# Mutating an antibody Fv against an Anabaena glycosyltransferase

The binder covers a mixed surface on a glycosyltransferase from Anabaena sp. FACHB-1237. Helices present aromatic side chains among glutamates and a lysine, one loop carries a pair of phenylalanines, and another holds an arginine among polar neighbours.

Target sequence: MQFRVFADDSWWNYSPNQIINKYHLPSRYLLVSNTLAPTKNHFVVLEALKILKERNQSMLVVFTGDIHDYRNPGYYNKFLSCIHEFGLHDYVRILGMIPKGDQFQLLRGSVGLLQPSFFEGWHTGVEEARMLGKTIILSDIQVHQEQDPPNSLFFDPHIAETLAEQILTVFEADLGEHNLEKETIARQSYLHLQLGYARRFLQLADL

Starting antibody Fv: VH: EVKLLESGGGLVKPGGSLKLSCTASGIKIRFGGTSWVRQIPEKRLEWVASINIDDNAYYPDSVAGRFTISRDNVRNILYLQMSSLRSEDTALYYCARDDAYDYWGQGTLVTVSS VL: DIVMTQAAFSNPVTLGTSASISCRSTKSVLDSDGETELYWYLQKPGQSPQLLIYQASNRYSGVPNRFSSSGSGTDFTLRISRVEAEDVGVYYCAQNLEIRSTFGGGTKLEIK

Folding the sequences together gives this model.
Amino acid sequence: MQFRVFADDSWWNYSPNQIINKYHLPSRYLLVSNTLAPTKNHFVVLEALKILKERNQSMLVVFTGDIHDYRNPGYYNKFLSCIHEFGLHDYVRILGMIPKGDQFQLLRGSVGLLQPSFFEGWHTGVEEARMLGKTIILSDIQVHQEQDPPNSLFFDPHIAETLAEQILTVFEADLGEHNLEKETIARQSYLHLQLGYARRFLQLADL
Amino acid sequence: EVKLLESGGGLVKPGGSLKLSCTASGIKIRFGGTSWVRQIPEKRLEWVASINIDDNAYYPDSVAGRFTISRDNVRNILYLQMSSLRSEDTALYYCARDDAYDYWGQGTLVTVSS
Amino acid sequence: DIVMTQAAFSNPVTLGTSASISCRSTKSVLDSDGETELYWYLQKPGQSPQLLIYQASNRYSGVPNRFSSSGSGTDFTLRISRVEAEDVGVYYCAQNLEIRSTFGGGTKLEIK
């Protein structure tokens, strides 16, 4: 489990706005944090944004992560071409790999995390968003159903319309403001989950 | 709902040619890679062609120079052009989605016989 | 080319008990990114192959948790706890290191 961020209590005293301003971002955005690779299903996000653009809905999705996939070296260029083809330059920001501390603050300041992947192992970013009480839009795959964080919204990874509806739901419900009280409640709930794990291990050892 | 449907198989003499098609629905092949895999019934599976998002094609030595993979991204159809066919090319030919082969068609039978 | 080796048959099993299927490769299937590119498929009678396990240990969506996979490097094992009648078929391992996939010869699971 990812406790390193919480081991340094100073992180939660910072406002995410410093990092949002560092990257010249507006106050409201969804975050996608994955290597740009076909298994991560970035194109469904572009298709969903095209649908929302056609409905005159403004929103921003910020992409972080490695832009190079050695199996598909042209993936990034095709991603950029699709953004141009759909006219999505105002809907997408691509930051590439950024420092982990910046990534964490962008998550804190976001409207939510969007995880559209076809294939994942246990995703640490989903657990980080759970610890922060963030809304999470998840593709409906088995590992995400097993993680089942609170405040999760699921979509069919093959149907861009289902993603578009969840994106719109999140932006209409969230004003984009960082909420320290919500983070504190989520942190306490997460600590409770960990104590349950420790108690379960003690019970199994007694057997 | 994802479906892959192969067609174009049949009986052909050695040295002949066939073009196989795989019609995809529920996924868009333009956003990833797709492969052809063949199987002698109830025997070994063998990869025979892949095409990636950049339209770069890859083949094993057993078919290189004889088979050509291509696709129509607008119609969402994958193709396999086979030429200089040999008896050892007799198999059930599947299309499947890269990289994990998480979706397969039902296959189309190619029989190469004198 | 990387050769994948499986025994053609498993030992017949009683329903409700466990089964193990082995797979060996001639070369490590660990890629430069640290992912183990080892895959397991089930082909039921008269059907196309279906994915069970991707990248050595991850269950594909819809695969029951009685299926698990372990191993590293060149030796891999698929385990099925509490075997059910619908698990009958041929199990294939495959490697997908650097696009050039190769498949094992398949192991047929038989019920007593």

Residues are numbered sequentially along each chain, not by an antibody scheme. All structures and binding outcomes here are computed rather than measured.

At the start, heavy-chain F31 and I53 rest against the helical patch around target F43, while heavy-chain K28 and R30 form salt bridges with target E47 and E85. Both chains gather around target F119, and the light chain also reaches target Y70 and R71. Each mutant is made from the baseline, the best design so far, and compared with it.

## Heavy-chain D54L

What happens when leucine replaces this CDR-H2 aspartate?

Result: Predicted affinity is far lower, and the baseline stays. The aspartate lies against target G74 and hydrogen bonds to its backbone. The mutant cannot be placed reliably on the target, so there are no new contacts to inspect. A hydrophobic side chain may be a poor fit here.

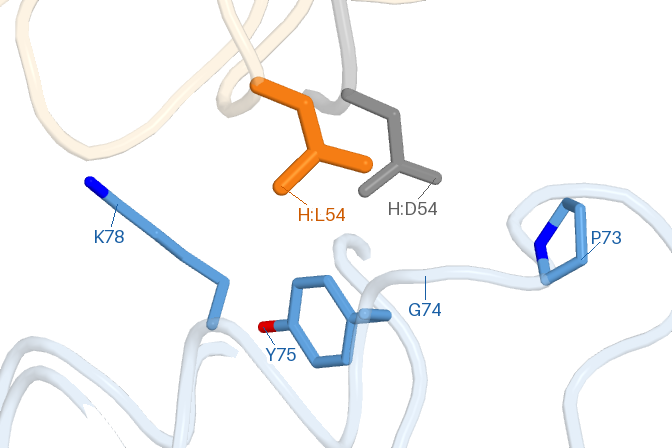
Heavy-chain D54L, with the old side chain in gray, the new one in orange, and target P73, G74, Y75 and K78 in blue. These views use one predicted model apiece and draw its polar contacts as dashes; some don't hold up in repeat predictions, and the text doesn't count them.

## Light-chain I99T

Does a smaller, polar threonine suit this CDR-L3 position?

Result: The mutation is predicted to weaken binding and is dropped. Neither residue touches the target consistently, but the backbone of light-chain N96 loses its hydrogen bond to target R71. Isoleucine may help hold the loop in shape.

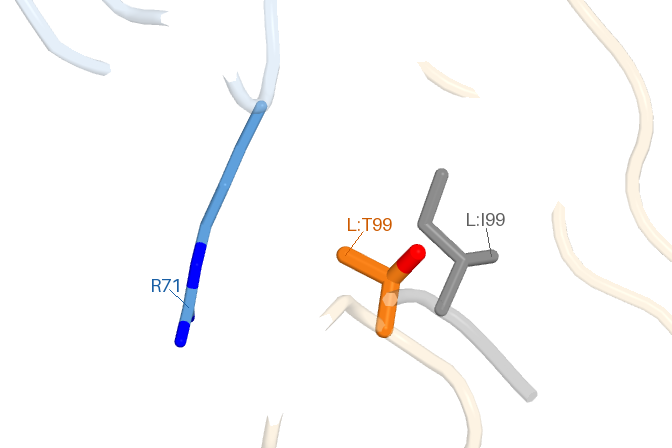
Light-chain I99T, shown with target R71.

## Heavy-chain D102E

What does lengthening this CDR-H3 acid by one carbon do?

Result: Predicted affinity is about the same, so aspartate remains. Either acid packs against target F119. Heavy-chain K28 and R97 lose their packing on target E47 and F118, respectively, at no evident net cost.

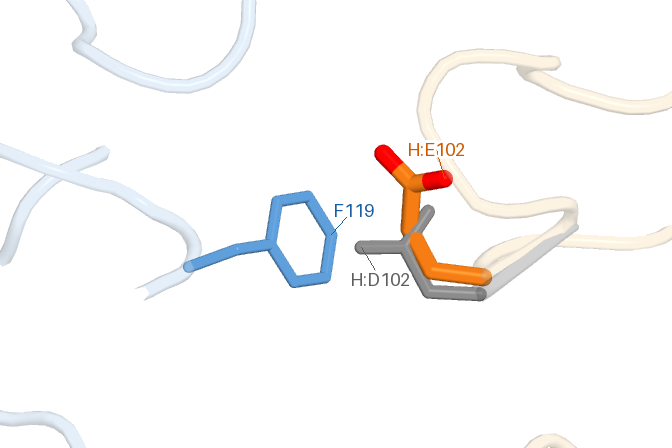
Heavy-chain D102E beside target F119.

## Heavy-chain D54E

How does the same lengthening fare in CDR-H2?

Result: The mutant is expected to bind about as well as the baseline and is not adopted. Glutamate preserves the negative charge, the packing on target G74 and the hydrogen bond to its backbone. Elsewhere, light-chain D33 comes near the like-charged target D69.

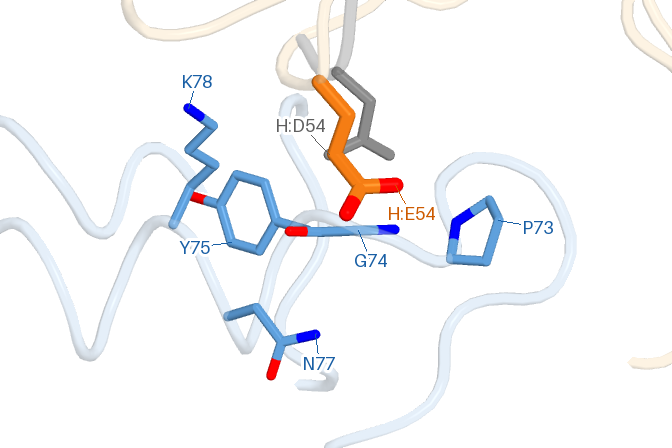
Heavy-chain D54E with target P73, G74, Y75, N77 and K78.

## Light-chain R59N

What follows from trading a CDR-L2 arginine for neutral asparagine?

Result: Predicted binding is essentially unchanged, and arginine stays. Its salt bridge with target E146 gives way to a glancing contact with target Q142. The bridge apparently adds little, as is common where water competes for surface charges.

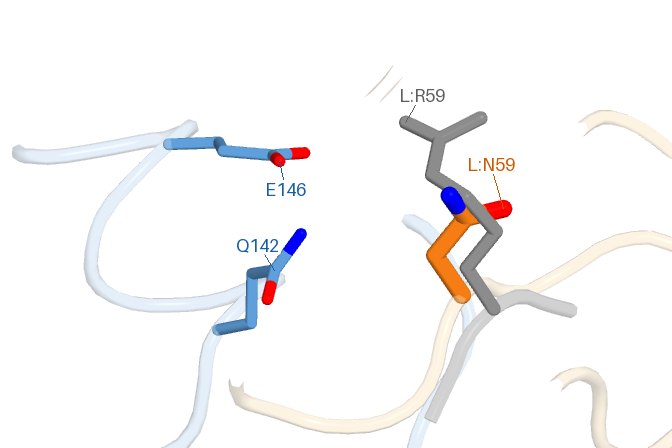
Light-chain R59N with target Q142 and E146.

## Heavy-chain D99E

Does extra reach matter for this other CDR-H3 aspartate?

Result: Predicted affinity is higher, and the mutant becomes the baseline. Aspartate only grazes target R71, whereas glutamate packs against target T39. Since the charge is the same, the gain plausibly comes from length, which lets the side chain settle on the surface.

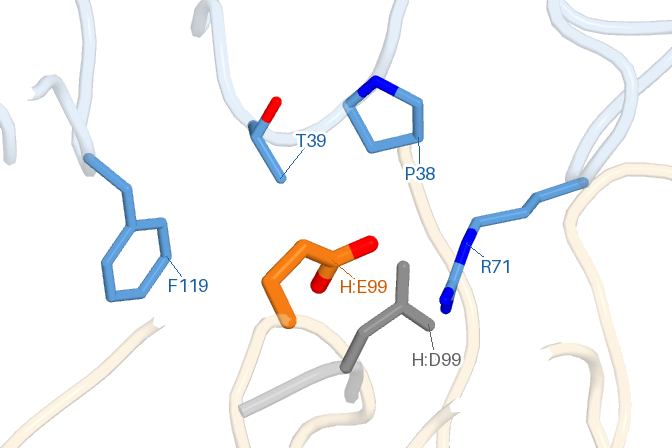
Heavy-chain D99E with target P38, T39, R71 and F119.

## Light-chain E37R

What if this CDR-L1 charge is reversed?

Result: The mutation is predicted to strengthen binding and is carried forward. The glutamate forms a salt bridge with target R71 in the starting design, but has no stable contact in the current baseline. The new arginine packs against R71, and light-chain N96 gains a hydrogen bond to that same target residue.

Two positive charges now lie close together. Arginines can stack through their flat ends, however, and the packing and hydrogen bond may outweigh the repulsion.

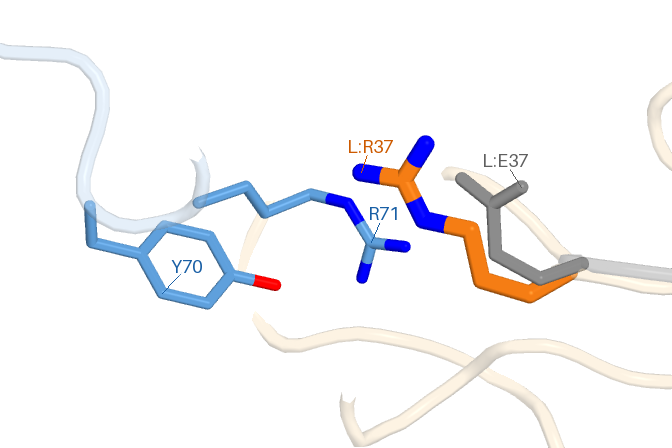
Light-chain E37R with target Y70 and R71.

## Heavy-chain D54G

What happens if this CDR-H2 side chain is removed altogether?

Result: Predicted affinity holds level, and the baseline keeps aspartate. Glycine gives up both the packing and the hydrogen bond at target G74 and merely brushes target K78. Those contacts therefore seem dispensable, so their loss alone is unlikely to explain the leucine mutant.

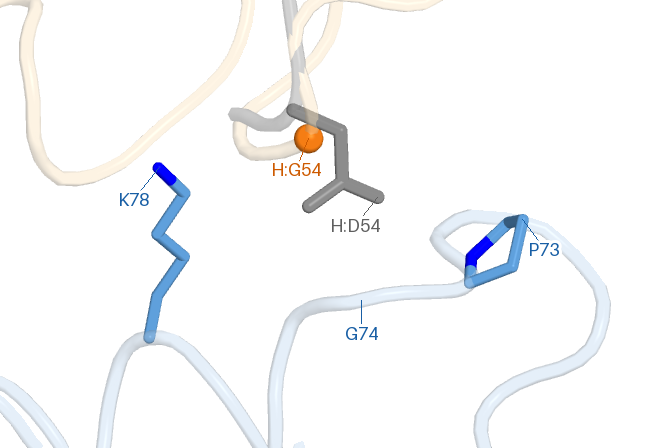
Heavy-chain D54G with target P73, G74 and K78.

## Heavy-chain I53V

How does trimming the neighbouring isoleucine to valine turn out?

Result: The mutant is expected to be a comparable binder and is set aside. Valine still packs on target Y75 and K78 but no longer reaches F43. Heavy-chain E99 also loses a hydrogen bond that it makes to target N72 in the baseline. The remaining packing appears sufficient.

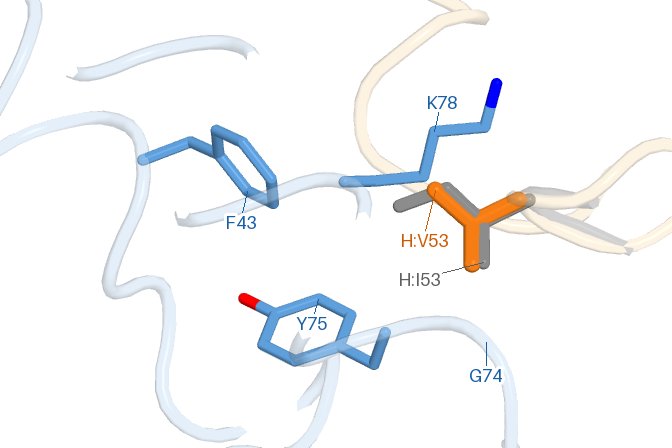
Heavy-chain I53V with target F43, G74, Y75 and K78.

## Heavy-chain N52Q

Does a longer amide make a difference in CDR-H2?

Result: This mutant is expected to be a stronger binder, and it is the new baseline. Asparagine scarcely meets target N72. Glutamine packs against it and hydrogen bonds to both N72 and the backbone of target R71, while light-chain I99 gains packing on R71. Heavy-chain D54 loses its hydrogen bond to target G74, but the closer fit to the loop seems to more than compensate.

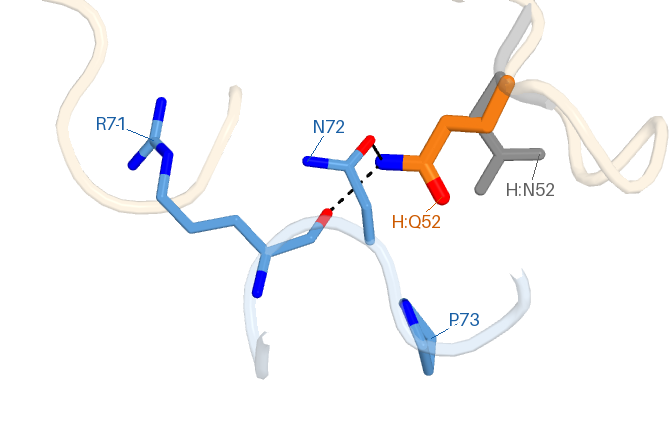
Heavy-chain N52Q with target R71, N72 and P73.

## Heavy-chain N56D

What does a negative charge do farther along CDR-H2?

Result: Predicted affinity hardly moves, so asparagine is retained. Neither residue makes a lasting contact with the target, which fits the lack of an effect.

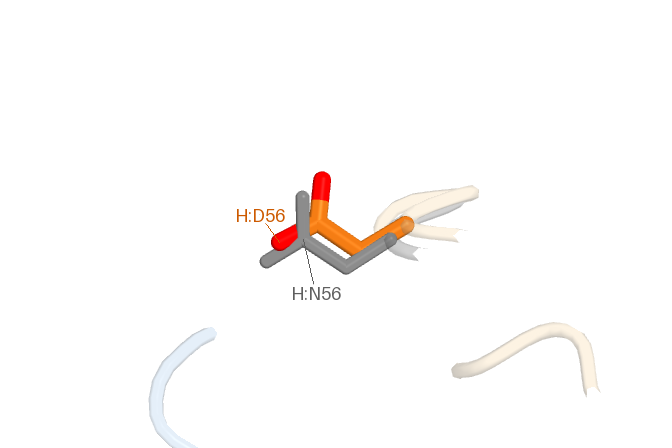
Heavy-chain N56D, with no target residue near enough to draw.

## Heavy-chain R97H

How does histidine compare with arginine at the base of CDR-H3?

Result: The mutation is predicted to weaken binding greatly and is rejected. Arginine packs against target F118, while the mutant yields no dependable bound arrangement. Shorter and mostly neutral, histidine may fail to replace that packing or to support the loop, though the contacts cannot settle which.

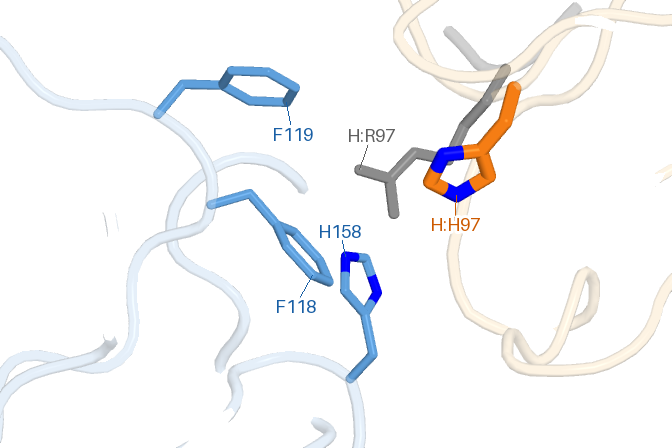
Heavy-chain R97H with target F118, F119 and H158.

## Light-chain V29L

Does a slightly larger hydrophobic residue matter in CDR-L1?

Result: Binding is predicted to stay much the same, and valine remains. Neither side chain engages the target steadily. Heavy-chain Q52 loses its packing on target N72, apparently without consequence.

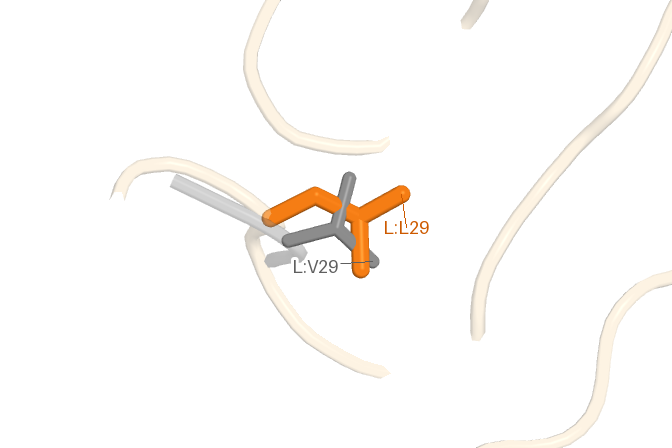
Light-chain V29L, with no target residue close enough to show.

## Heavy-chain D102W

What comes of replacing this CDR-H3 acid with a large aromatic side chain?

Result: Predicted affinity is lower, and the baseline stands. Tryptophan packs on target F119, as aspartate does, and the backbone of light-chain L97 gains a hydrogen bond to target R71. However, heavy-chain Q52 loses its hydrogen bond and packing with target N72, and heavy-chain R97 comes off target F118.

The bulk may shift the wider interface. The F118 contact also disappears in the tolerated heavy-chain D102E mutant, so that loss alone is an unlikely cause.

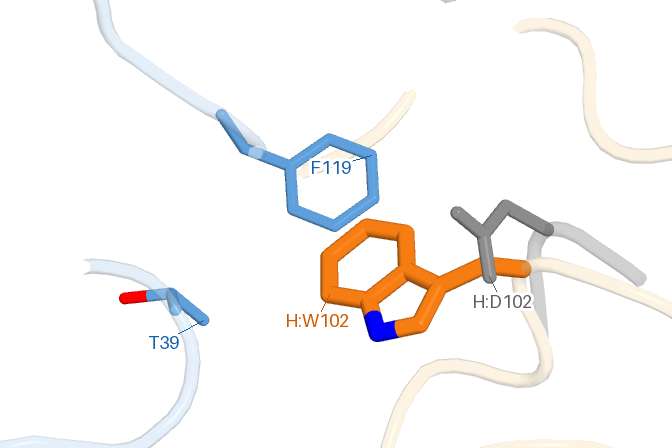
Heavy-chain D102W with target T39 and F119.

## Heavy-chain D54Q

How does a neutral amide fare in place of this CDR-H2 acid?

Result: The mutant is expected to be a weaker binder and is not kept. Both residues pack on target G74, so the contacts do not explain the drop. Similarly sized glutamate is tolerated on an earlier baseline, which suggests that a side chain this long benefits from a negative charge here.

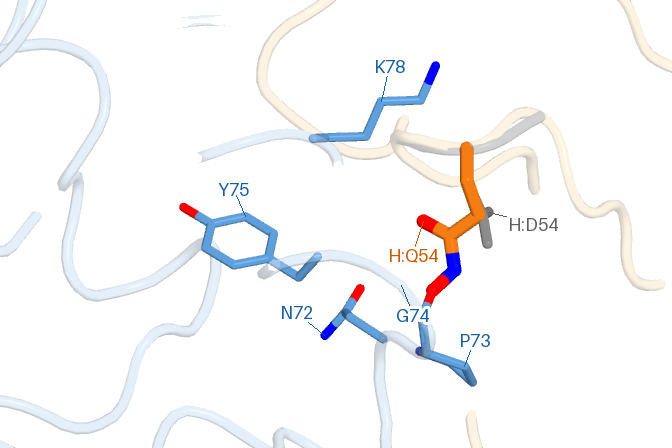
Heavy-chain D54Q with target N72, P73, G74, Y75 and K78.

## Heavy-chain D54R

And what does a positive charge do at the same position?

Result: Predicted affinity is much lower, so aspartate stays. Arginine still lies against target G74, but heavy-chain E99 loses its hydrogen bond to target N72. Repulsion from nearby target K78 may contribute. One reading of all the variants is that this site accepts an acid or no side chain, but penalizes neutral or positive bulk.

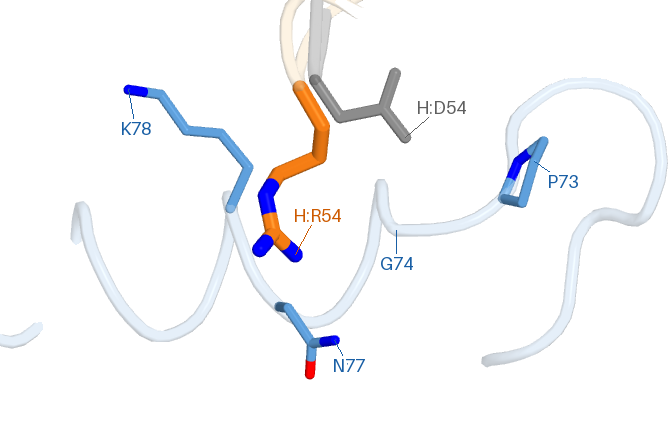
Heavy-chain D54R with target P73, G74, N77 and K78.

## Heavy-chain N52Q + heavy-chain D99E + light-chain E37R

The best design carries these three mutations, and its predicted affinity is far higher than that of the starting Fv.

Final sequence: VH: EVKLLESGGGLVKPGGSLKLSCTASGIKIRFGGTSWVRQIPEKRLEWVASIQIDDNAYYPDSVAGRFTISRDNVRNILYLQMSSLRSEDTALYYCARDEAYDYWGQGTLVTVSS VL: DIVMTQAAFSNPVTLGTSASISCRSTKSVLDSDGETRLYWYLQKPGQSPQLLIYQASNRYSGVPNRFSSSGSGTDFTLRISRVEAEDVGVYYCAQNLEIRSTFGGGTKLEIK

In the confidently modelled complex, all three meet the same target loop. Heavy-chain E99 now forms a salt bridge with target R71 and a hydrogen bond with N72, in place of its earlier packing on T39, although it sits near the like-charged target D69.

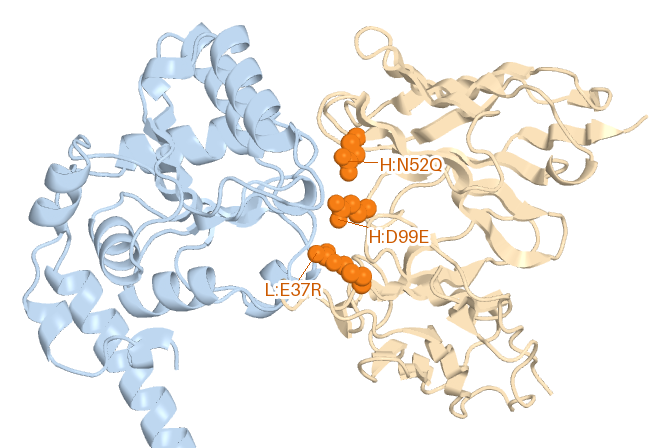
The whole final complex, with the target in pale blue, the binder in pale orange and the side chains that differ from the start as orange spheres.

## What this target wants from a binder

The predictions favor long polar side chains around target R71 and N72: glutamine at heavy-chain 52, glutamate at heavy-chain 99 and arginine at light-chain 37. Light-chain D31, N96 and I99 complete the surroundings of R71, with isoleucine preferred to threonine at the last of these.

At target F118 and F119, they favor keeping heavy-chain R97 and an acid at heavy-chain 102. Heavy-chain A100 and light-chain Y54 and Y60 also pack here, though their roles are untested. Also untested are heavy-chain Y103 at target H158, and heavy-chain F31, K28 and R30, which bring an aromatic ring and positive charges to the helices. Beside them, heavy-chain 53 accepts isoleucine or valine.

The changes to avoid most, going by the predictions, are leucine or arginine at heavy-chain 54 and histidine at heavy-chain 97, followed by glutamine at heavy-chain 54, tryptophan at heavy-chain 102 and threonine at light-chain 99. Heavy-chain 54 is best left as an acid or glycine.